# A three-helix minibinder for a Methylotuvimicrobium zinc ribbon domain-containing protein

Target sequence: MKRCPCCNARLNDAPLCPRCGADLSRVLSCEQRAKQWLALSLQTLEAGHATIAAHAVKRSLSYRQTLEARIFREFLIRHQYGALYDSLARQDWPSARQTISNLHVLQGDNEALRRFQEFINHLSARSTNHSEPYSRWHLL

Starting binder, 65 residues: SKSFVEILMEALDKIAELEKSGGKDSEEKILEIEDKLFKEYRKKYGGKSSSSDKEFFRKIISKIQ

The predicted pose of the binder on its target:
């Protein structure tokens, strides 16, 4: 934090405003935690752990809505939609469900994710039923 | 020995449990978990070049794109 939110004095990251005496220690701590959670999010995505990356960036944003974390969240959302469509094309239902969960962490509840979940539930049930014998009343 | 990813997953699970339960001192317990986690992160990754937040961000975006 470079400026006091109360009086706009220069702070140089000081916990007390030199002009008005405001105690800013909680705000500075939130900024530090937001940066650390963002760093963890970036590292875990690079390591291939998108679920962890989604939770970490959410926590970063809960401490402070930094521009960097907002940009990364938007990138991660697009990355996860790509992964979702790829999982659906491969009929990898466990991966698709996990990706929907990650998108729910990033975006919150929305109708598109609910529709995807219902779609996967329908398709996975058909795959299970396809492997079962059909009813005998047709023929036998 | 636990990997850093395993430590992080356990920390996130504990934090989520504390947030859901909402018990007395939940916020302070969460901050303690985070401080321990950040110490472990610095221990594993503290050797990378010190750079501004802008340089760090630029590097990560280029790796993701």
């Amino acid at each position: 934090m470079k400026r006091c939110p109360c009086c706009n004095a220069r702070l140089n990251d000081a916990p007390l405003c030199p002009r008005c005496g405001a105690d800013l220690s909680r705000v500075l701590s939130c900024e530090q935690r937001a940066k650390q959670w963002l760093a963890l999010s970036l590292q875990t995505l690079e390591a291939g752990h998108a679920t962890i990356a989604a939770h970490a960036v959410k926590r970063s944003l809960s401490y402070r809505q930094t521009l960097e974390a907002r940009i990364f969240r938007e990138f991660l959302i697009r990355h996860q939609y790509g992964a979702l469509y790829d999982s659906l094309a491969r009929q990898d239902w466990p991966s698709a469900r996990q990706t929907i969960s990650n998108l729910h962490v990033l975006q919150g509840d929305n109708e598109a994710l609910r529709r995807f979940q219902e779609f996967i539930n329908h398709l996975s049930a058909r795959s299970t039923n396809h492997s079962e014998p059909y009813s005998r009343w047709h023929l036998l | 020995s636990k990997s850093f990813v395993e430590i992080l997953m356990e920390a996130l699970d504990k934090i989520a449990e504390l947030e859901k339960s909402g018990g007395k001192d939940s916020e302070e317990k969460i901050l303690e978990i985070e401080d321990k986690l950040f110490k472990e992160y610095r221990k594993k990754y503290g050797g990378k070049s010190s750079s501004s937040d802008k340089e760090f961000f630029r590097k990560i975006i280029s790796k993701i794109q």

The site on this zinc ribbon domain-containing protein was mostly helical. The binder's first two helices met the target's Trp37, Leu40 and Ile52 and paired acidic side chains with its Arg33 and Arg59. The third helix and the tail reached the target's Leu42, Ile71 and Phe75.

All structures and outcomes here were computed, and none was tested experimentally. Each variant was built on the baseline, meaning the best design up to that point, and compared with it.

## Around the target's arginines

After I15E/F57A, the predicted affinity for the target was far lower. The binder's Ile15 had rested against the target's Trp37 and Arg59, and its Phe57 against the target's Glu68 and Ile71. The variant could not be placed reliably, so its contacts were unknown. Burying nonpolar surface generally favors binding, and both swaps reduced the amount available, so either may have been costly.

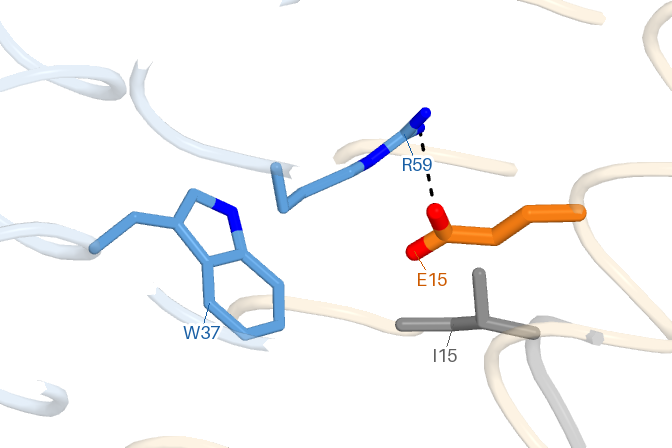
I15E beside Trp37 and Arg59, with the old side chain gray, the new one orange and target residues blue. In every panel, a dashed line is a polar contact in that particular model; some don't hold up in repeat predictions, and the text doesn't count them.

With L31A/E34Q/D53V/I60F, the target was expected to be held much more weakly. The binder's Glu34 had formed salt bridges with the target's Arg33 and Arg59 and hydrogen bonds with its Trp37 and Tyr63. Glutamine has a similar shape but no charge. Valine likewise removed the charge facing the target's Lys35, while the other swaps altered side chains lying on its Arg33 and Leu42. No dependable complex emerged to tell these effects apart, and the starting design stayed.

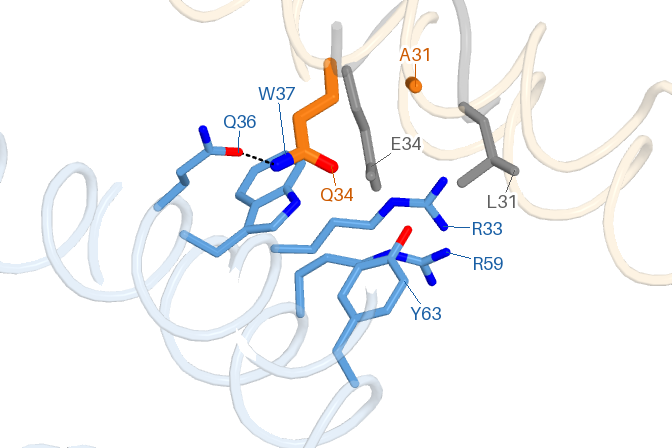
E34Q and L31A with the target's Arg33, Gln36, Trp37, Arg59 and Tyr63.

D35E appeared to leave the modelled affinity far lower. The binder's Asp35 had made a salt bridge with the target's Arg33, which Glu35 only grazed. Since the swap kept the charge and added just one methylene, the pairing probably depended on where the carboxylate sat.

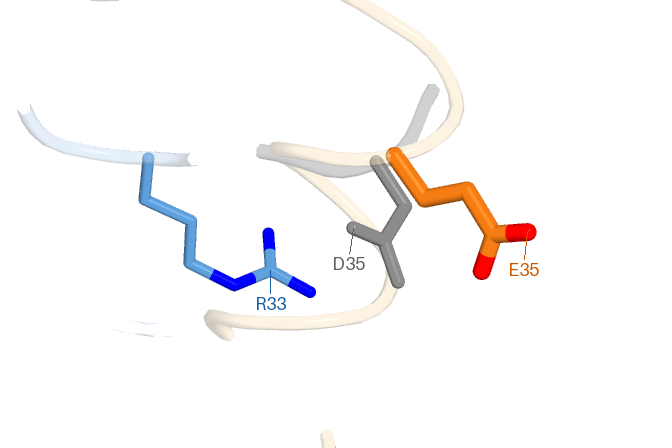
D35E beside the target's Arg33.

## The third helix and the central contacts

The S50F/F57Y variant's predicted affinity increased. The binder's Ser50 had made no lasting contact, whereas Phe50 lay against the target's Leu42. Tyr57 only brushed the target's Glu68 and Ile71, where phenylalanine had packed. The new nonpolar contact was a plausible source of the gain, though neither swap was tested alone. Both entered the baseline.

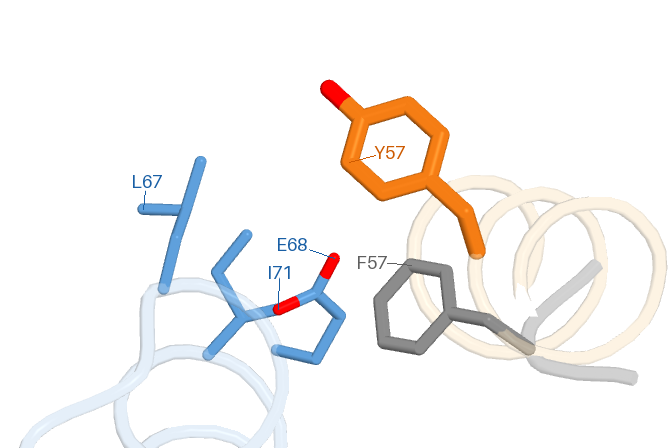
F57Y with the target's Leu67, Glu68 and Ile71.

After L12Y/D13I/I30S/E34I, the computed affinity fell sharply, and no trustworthy arrangement was found. The binder's Leu12 had sat against the target's Trp37 and His55, where tyrosine may have been too bulky. Isoleucine could not reproduce the polar bonds of the binder's Glu34. The binder's Asp13 and Ile30 had made little or no contact, making those swaps less obvious suspects.

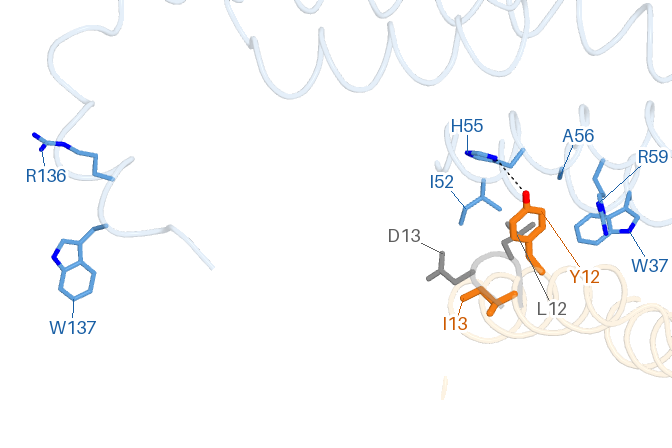
L12Y and D13I with the target's Trp37, Ile52, His55, Ala56, Arg59, Arg136 and Trp137.

With L37Y/K59Y, the target was predicted to be held about equally tightly. The binder's Tyr37 kept leucine's contact with the target's Leu40 but lost its Trp37. The binder's Tyr59 exchanged a salt bridge to the target's Glu46 for a hydrogen bond and also reached its Leu42. The binder shifted, rearranging contacts along helix 1. Gains and losses may have cancelled, and the baseline was kept.

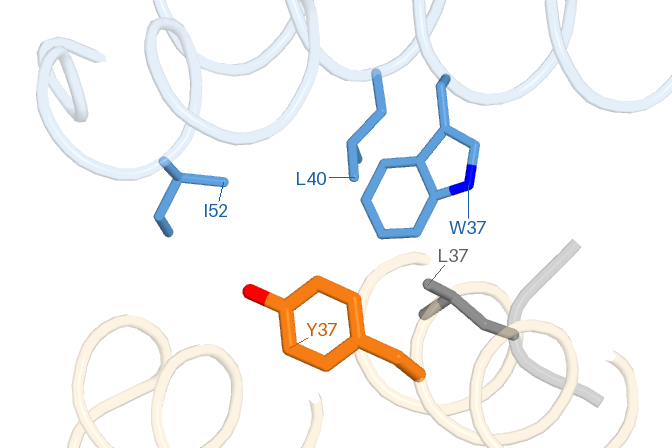
L37Y with the target's Trp37, Leu40 and Ile52.

## The target's Leu40, Leu42 and their neighbors

F4Y seemed to leave the predicted affinity lower. The binder's Phe4 had leaned on the target's Leu40, but Tyr4 found no stable partner. The binder's Leu37 also lost Leu40, and its Leu8 lost the target's Trp37, despite new contacts elsewhere. The added hydroxyl may have suited this nonpolar patch poorly.

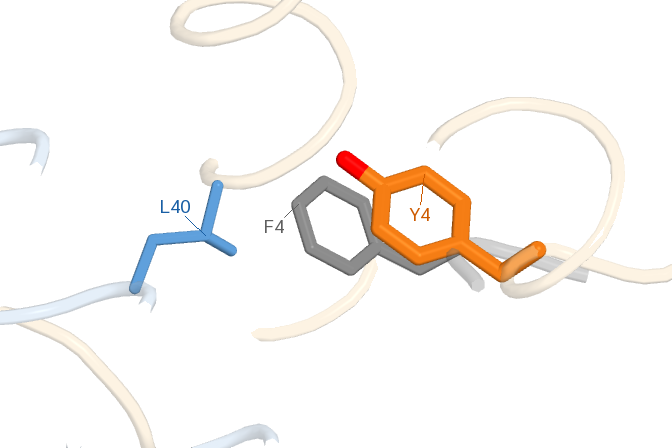
F4Y beside the target's Leu40.

The L31V/F50V variant's modelled affinity decreased greatly. The binder's Val31 still touched the target's Arg33, as leucine had, but Val50 no longer reached the target's Leu42. This suggested that position 50 needed a large side chain, although the swap at 31 could have contributed.

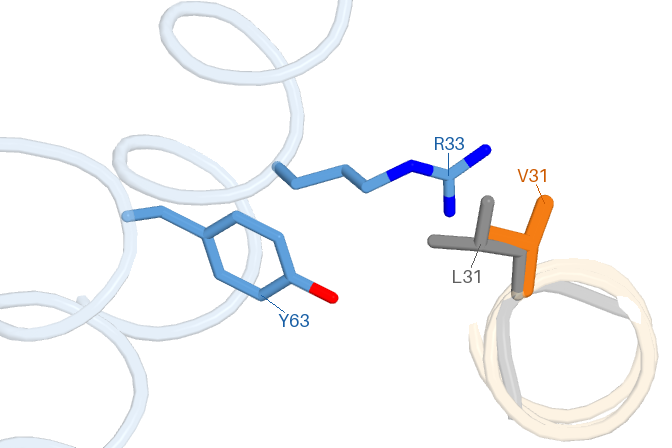
L31V with the target's Arg33 and Tyr63.

After K63I, the predicted affinity was about the same. The binder's Lys63 had been lying on the target's Phe75, and isoleucine kept that contact while adding the target's Leu42. Nearby, the binder's Ile60 traded the target's Phe72 for Glu68, and its Ile64 lost the target's Ile71. Packing seemed to have been redistributed with no net benefit, and lysine stayed.

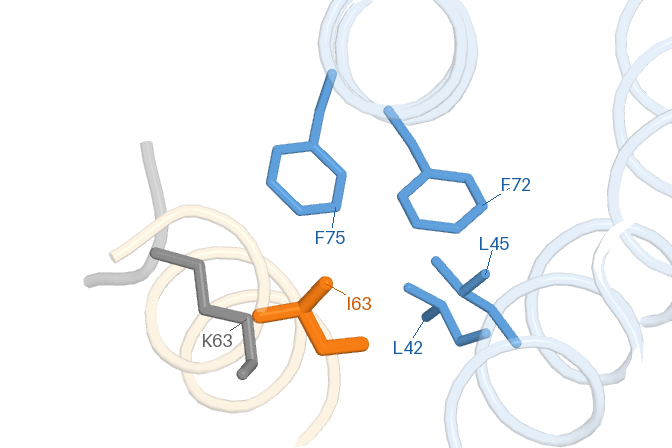
K63I with the target's Leu42, Leu45, Phe72 and Phe75, the old binder overlaid on the new pose.

With L8A, the target was expected to be held more tightly. The binder's Leu8 had touched the target's Trp37 and Ile52, and alanine kept only Ile52. Elsewhere, the binder's Phe38 lost the target's Arg33, but its Val5 gained the target's Ile52, its Met9 gained Thr51, and its Tyr41 hydrogen-bonded to the backbone of the target's Ala39. A smaller side chain may have let the helices settle more snugly. Ala8 joined the baseline.

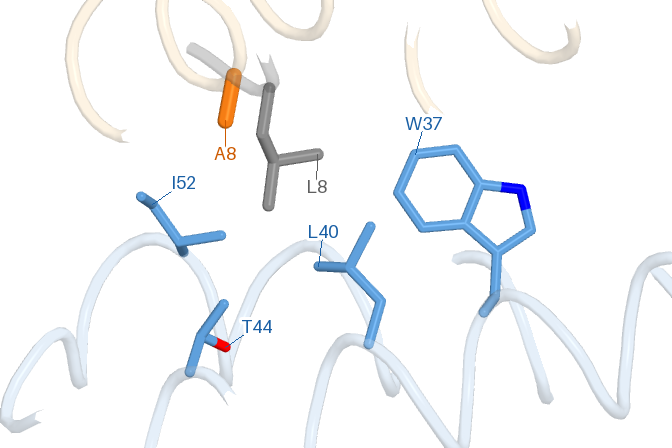
L8A with the target's Trp37, Leu40, Thr44 and Ile52.

## The binder's acidic side chains

M9R/E19D/L31R/E34R appeared to leave the computed affinity far lower. The binder adopted a different pose. Its Arg9 left the target's Thr51 and Ile52 to pair with Glu46, and its Asp19, no longer paired with the target's Arg59, lay on Leu67 near the like-charged Glu68. The binder's Arg31 had no regular partner, and its Arg34 merely skimmed the target's Glu74 and Phe75. Bringing positive charges to the target's arginines probably disfavored the original arrangement.

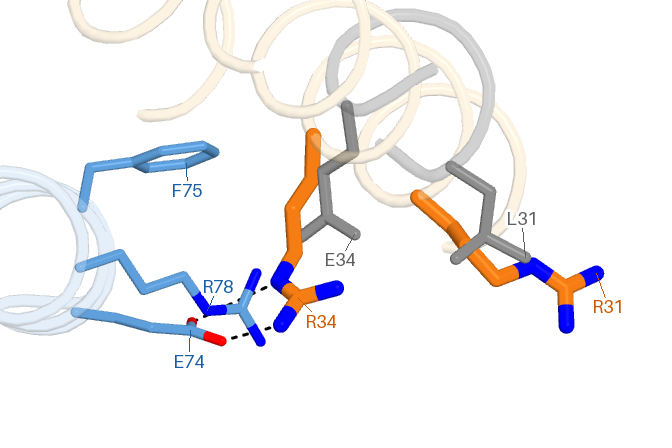
E34R and L31R with the target's Glu74, Phe75 and Arg78, the old binder overlaid on the new pose.

The E19W/D53Y variant's predicted affinity dropped steeply. The binder's Trp19 made no lasting contact where glutamate had paired with the target's Arg59. Its Tyr53 lay on the target's Leu42 instead of pairing with Lys35, and its Tyr41 lost the backbone hydrogen bond. The new packing apparently did not repay these losses, though the two swaps could not be judged separately.

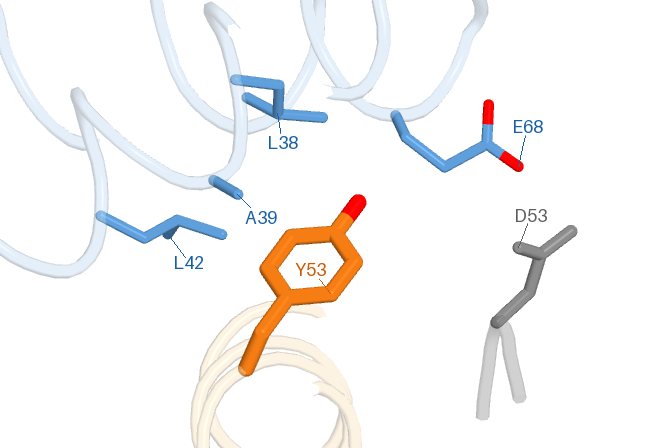
D53Y with the target's Leu38, Ala39, Leu42 and Glu68, the old binder overlaid on the new pose.

After E19H/E34D, the modelled affinity was much lower, and the binder's placement was uncertain. Both of the original glutamates had paired with the target's Arg59. Histidine offered no negative charge, and the shorter aspartate may have been unable to span the target's Arg33, Trp37, Arg59 and Tyr63.

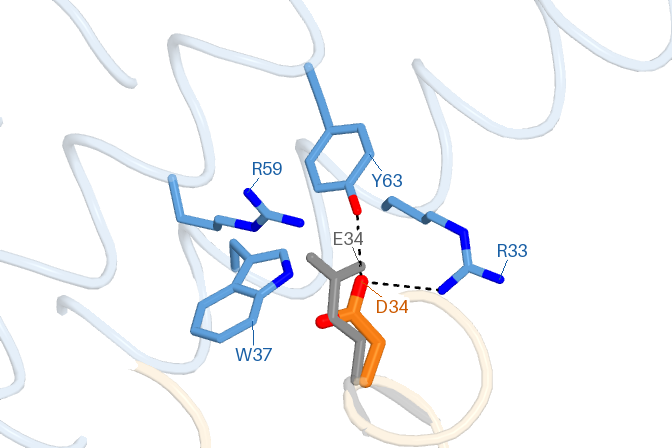
E34D with the target's Arg33, Trp37, Arg59 and Tyr63.

With D35E/F38L, the target was predicted to be held far more weakly, again without a reliable complex. The binder's Phe38 had covered the target's Gln36, Trp37 and Leu40, and leucine offered less surface. However, D35E alone had already been very costly, presumably by disturbing the pairing with the target's Arg33, so this variant said little about position 38.

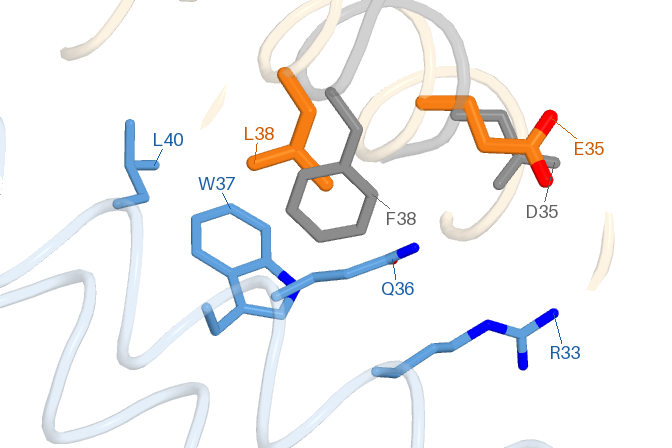
F38L and D35E with the target's Arg33, Gln36, Trp37 and Leu40.

## The edges of the interface

V5P/D53N/I60A/I64P seemed to leave the predicted affinity higher. The binder's Pro5 kept the target's His49 but lost Ile52. Its Asn53 gave up the salt bridge with the target's Lys35, instead hydrogen-bonding to the backbone of Ala39 and touching Leu42. The binder's Ala60 moved from the target's Leu38, Leu42 and Glu68 to Phe75, and its Pro64 let go of the target's Ile71 and Phe72. Meanwhile, the binder's Phe50 gained the target's Leu38 and Glu68. Helix 3 may have found a better seat, but no single swap could be credited. All four were carried forward.

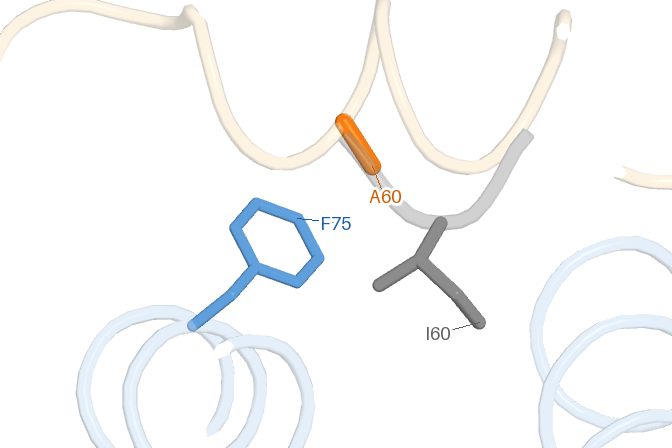
I60A beside the target's Phe75, the old binder overlaid on the new pose.

The F4Y variant's computed affinity decreased greatly on this baseline. This time the binder's Tyr4 stayed on the target's Leu40, but its Leu12 lost the target's Ile52, and its Phe50 lost the target's Leu38 and Glu68. Separation from Leu40 therefore could not explain both results with tyrosine. The hydroxyl may instead have disturbed the wider fit.

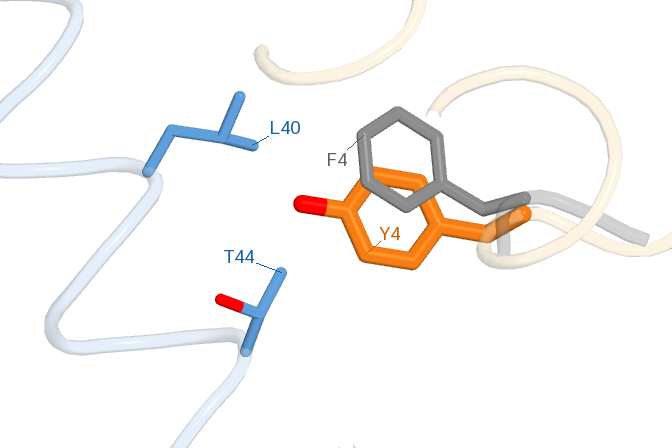
F4Y with the target's Leu40 and Thr44.

After M9G/E27Q/D35Y/L37M, the predicted affinity was lower. The binder's Gly9 retained only a trace of methionine's packing on the target's Thr51 and Ile52, while its Met37 kept the target's Trp37 and Leu40. Gln27 and Tyr35 gave up salt bridges to the target's Arg26 and Arg33, respectively, with Gln27 touching the target's Cys6 instead. The binder's Glu34 also lost its bonds to the target's Trp37 and Arg59. Weaker charge pairing was a likely contributor, and the baseline stood.

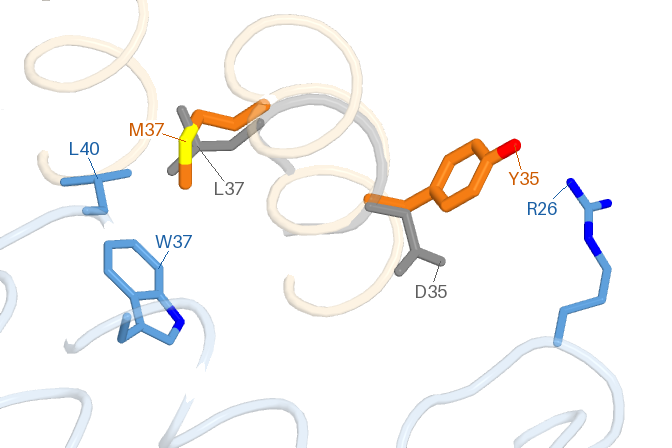
L37M and D35Y with the target's Arg26, Trp37 and Leu40.

## What this target wants from a binder

The best design carried V5P/L8A/S50F/D53N/F57Y/I60A/I64P. It had a confidently modelled interface and was predicted to bind far better than the start.

Its sequence: SKSFPEIAMEALDKIAELEKSGGKDSEEKILEIEDKLFKEYRKKYGGKSFSSNKEFYRKAISKPQ

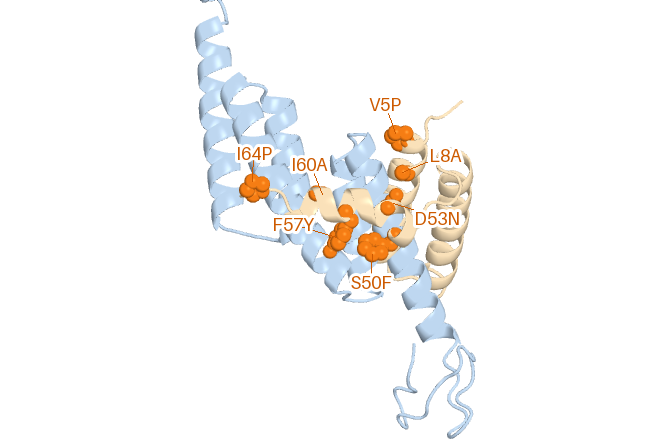
The whole final complex, with the target pale blue, the binder pale orange and side chains that differ from the start as orange spheres.

The predictions favored acidic binder side chains facing the target's arginines: Glu19 at Arg59, Glu27 at Arg26, Asp35 at Arg33, and Glu34 between Arg33 and Arg59. The evidence was most direct for Asp35, since the others were changed only in combination.

Around the target's Trp37, Leu40 and Ile52, they favored nonpolar packing from the binder's Phe4, Met9, Leu12, Leu37 and Phe38, with a small alanine at position 8. Near the target's Leu42, they favored the binder's aromatic Phe50, Phe56 and Tyr57, in a design that also had a small Ala60 against the target's Phe75. The binder's Tyr41 and Asn53 hydrogen-bonded to the backbone of the target's Ala39, and its Tyr57 to that of the target's Glu68.

The changes to avoid, by these predictions, were tyrosine at binder position 4, glutamate at 35, and combinations that shrank Phe50 or replaced Glu19 or Glu34.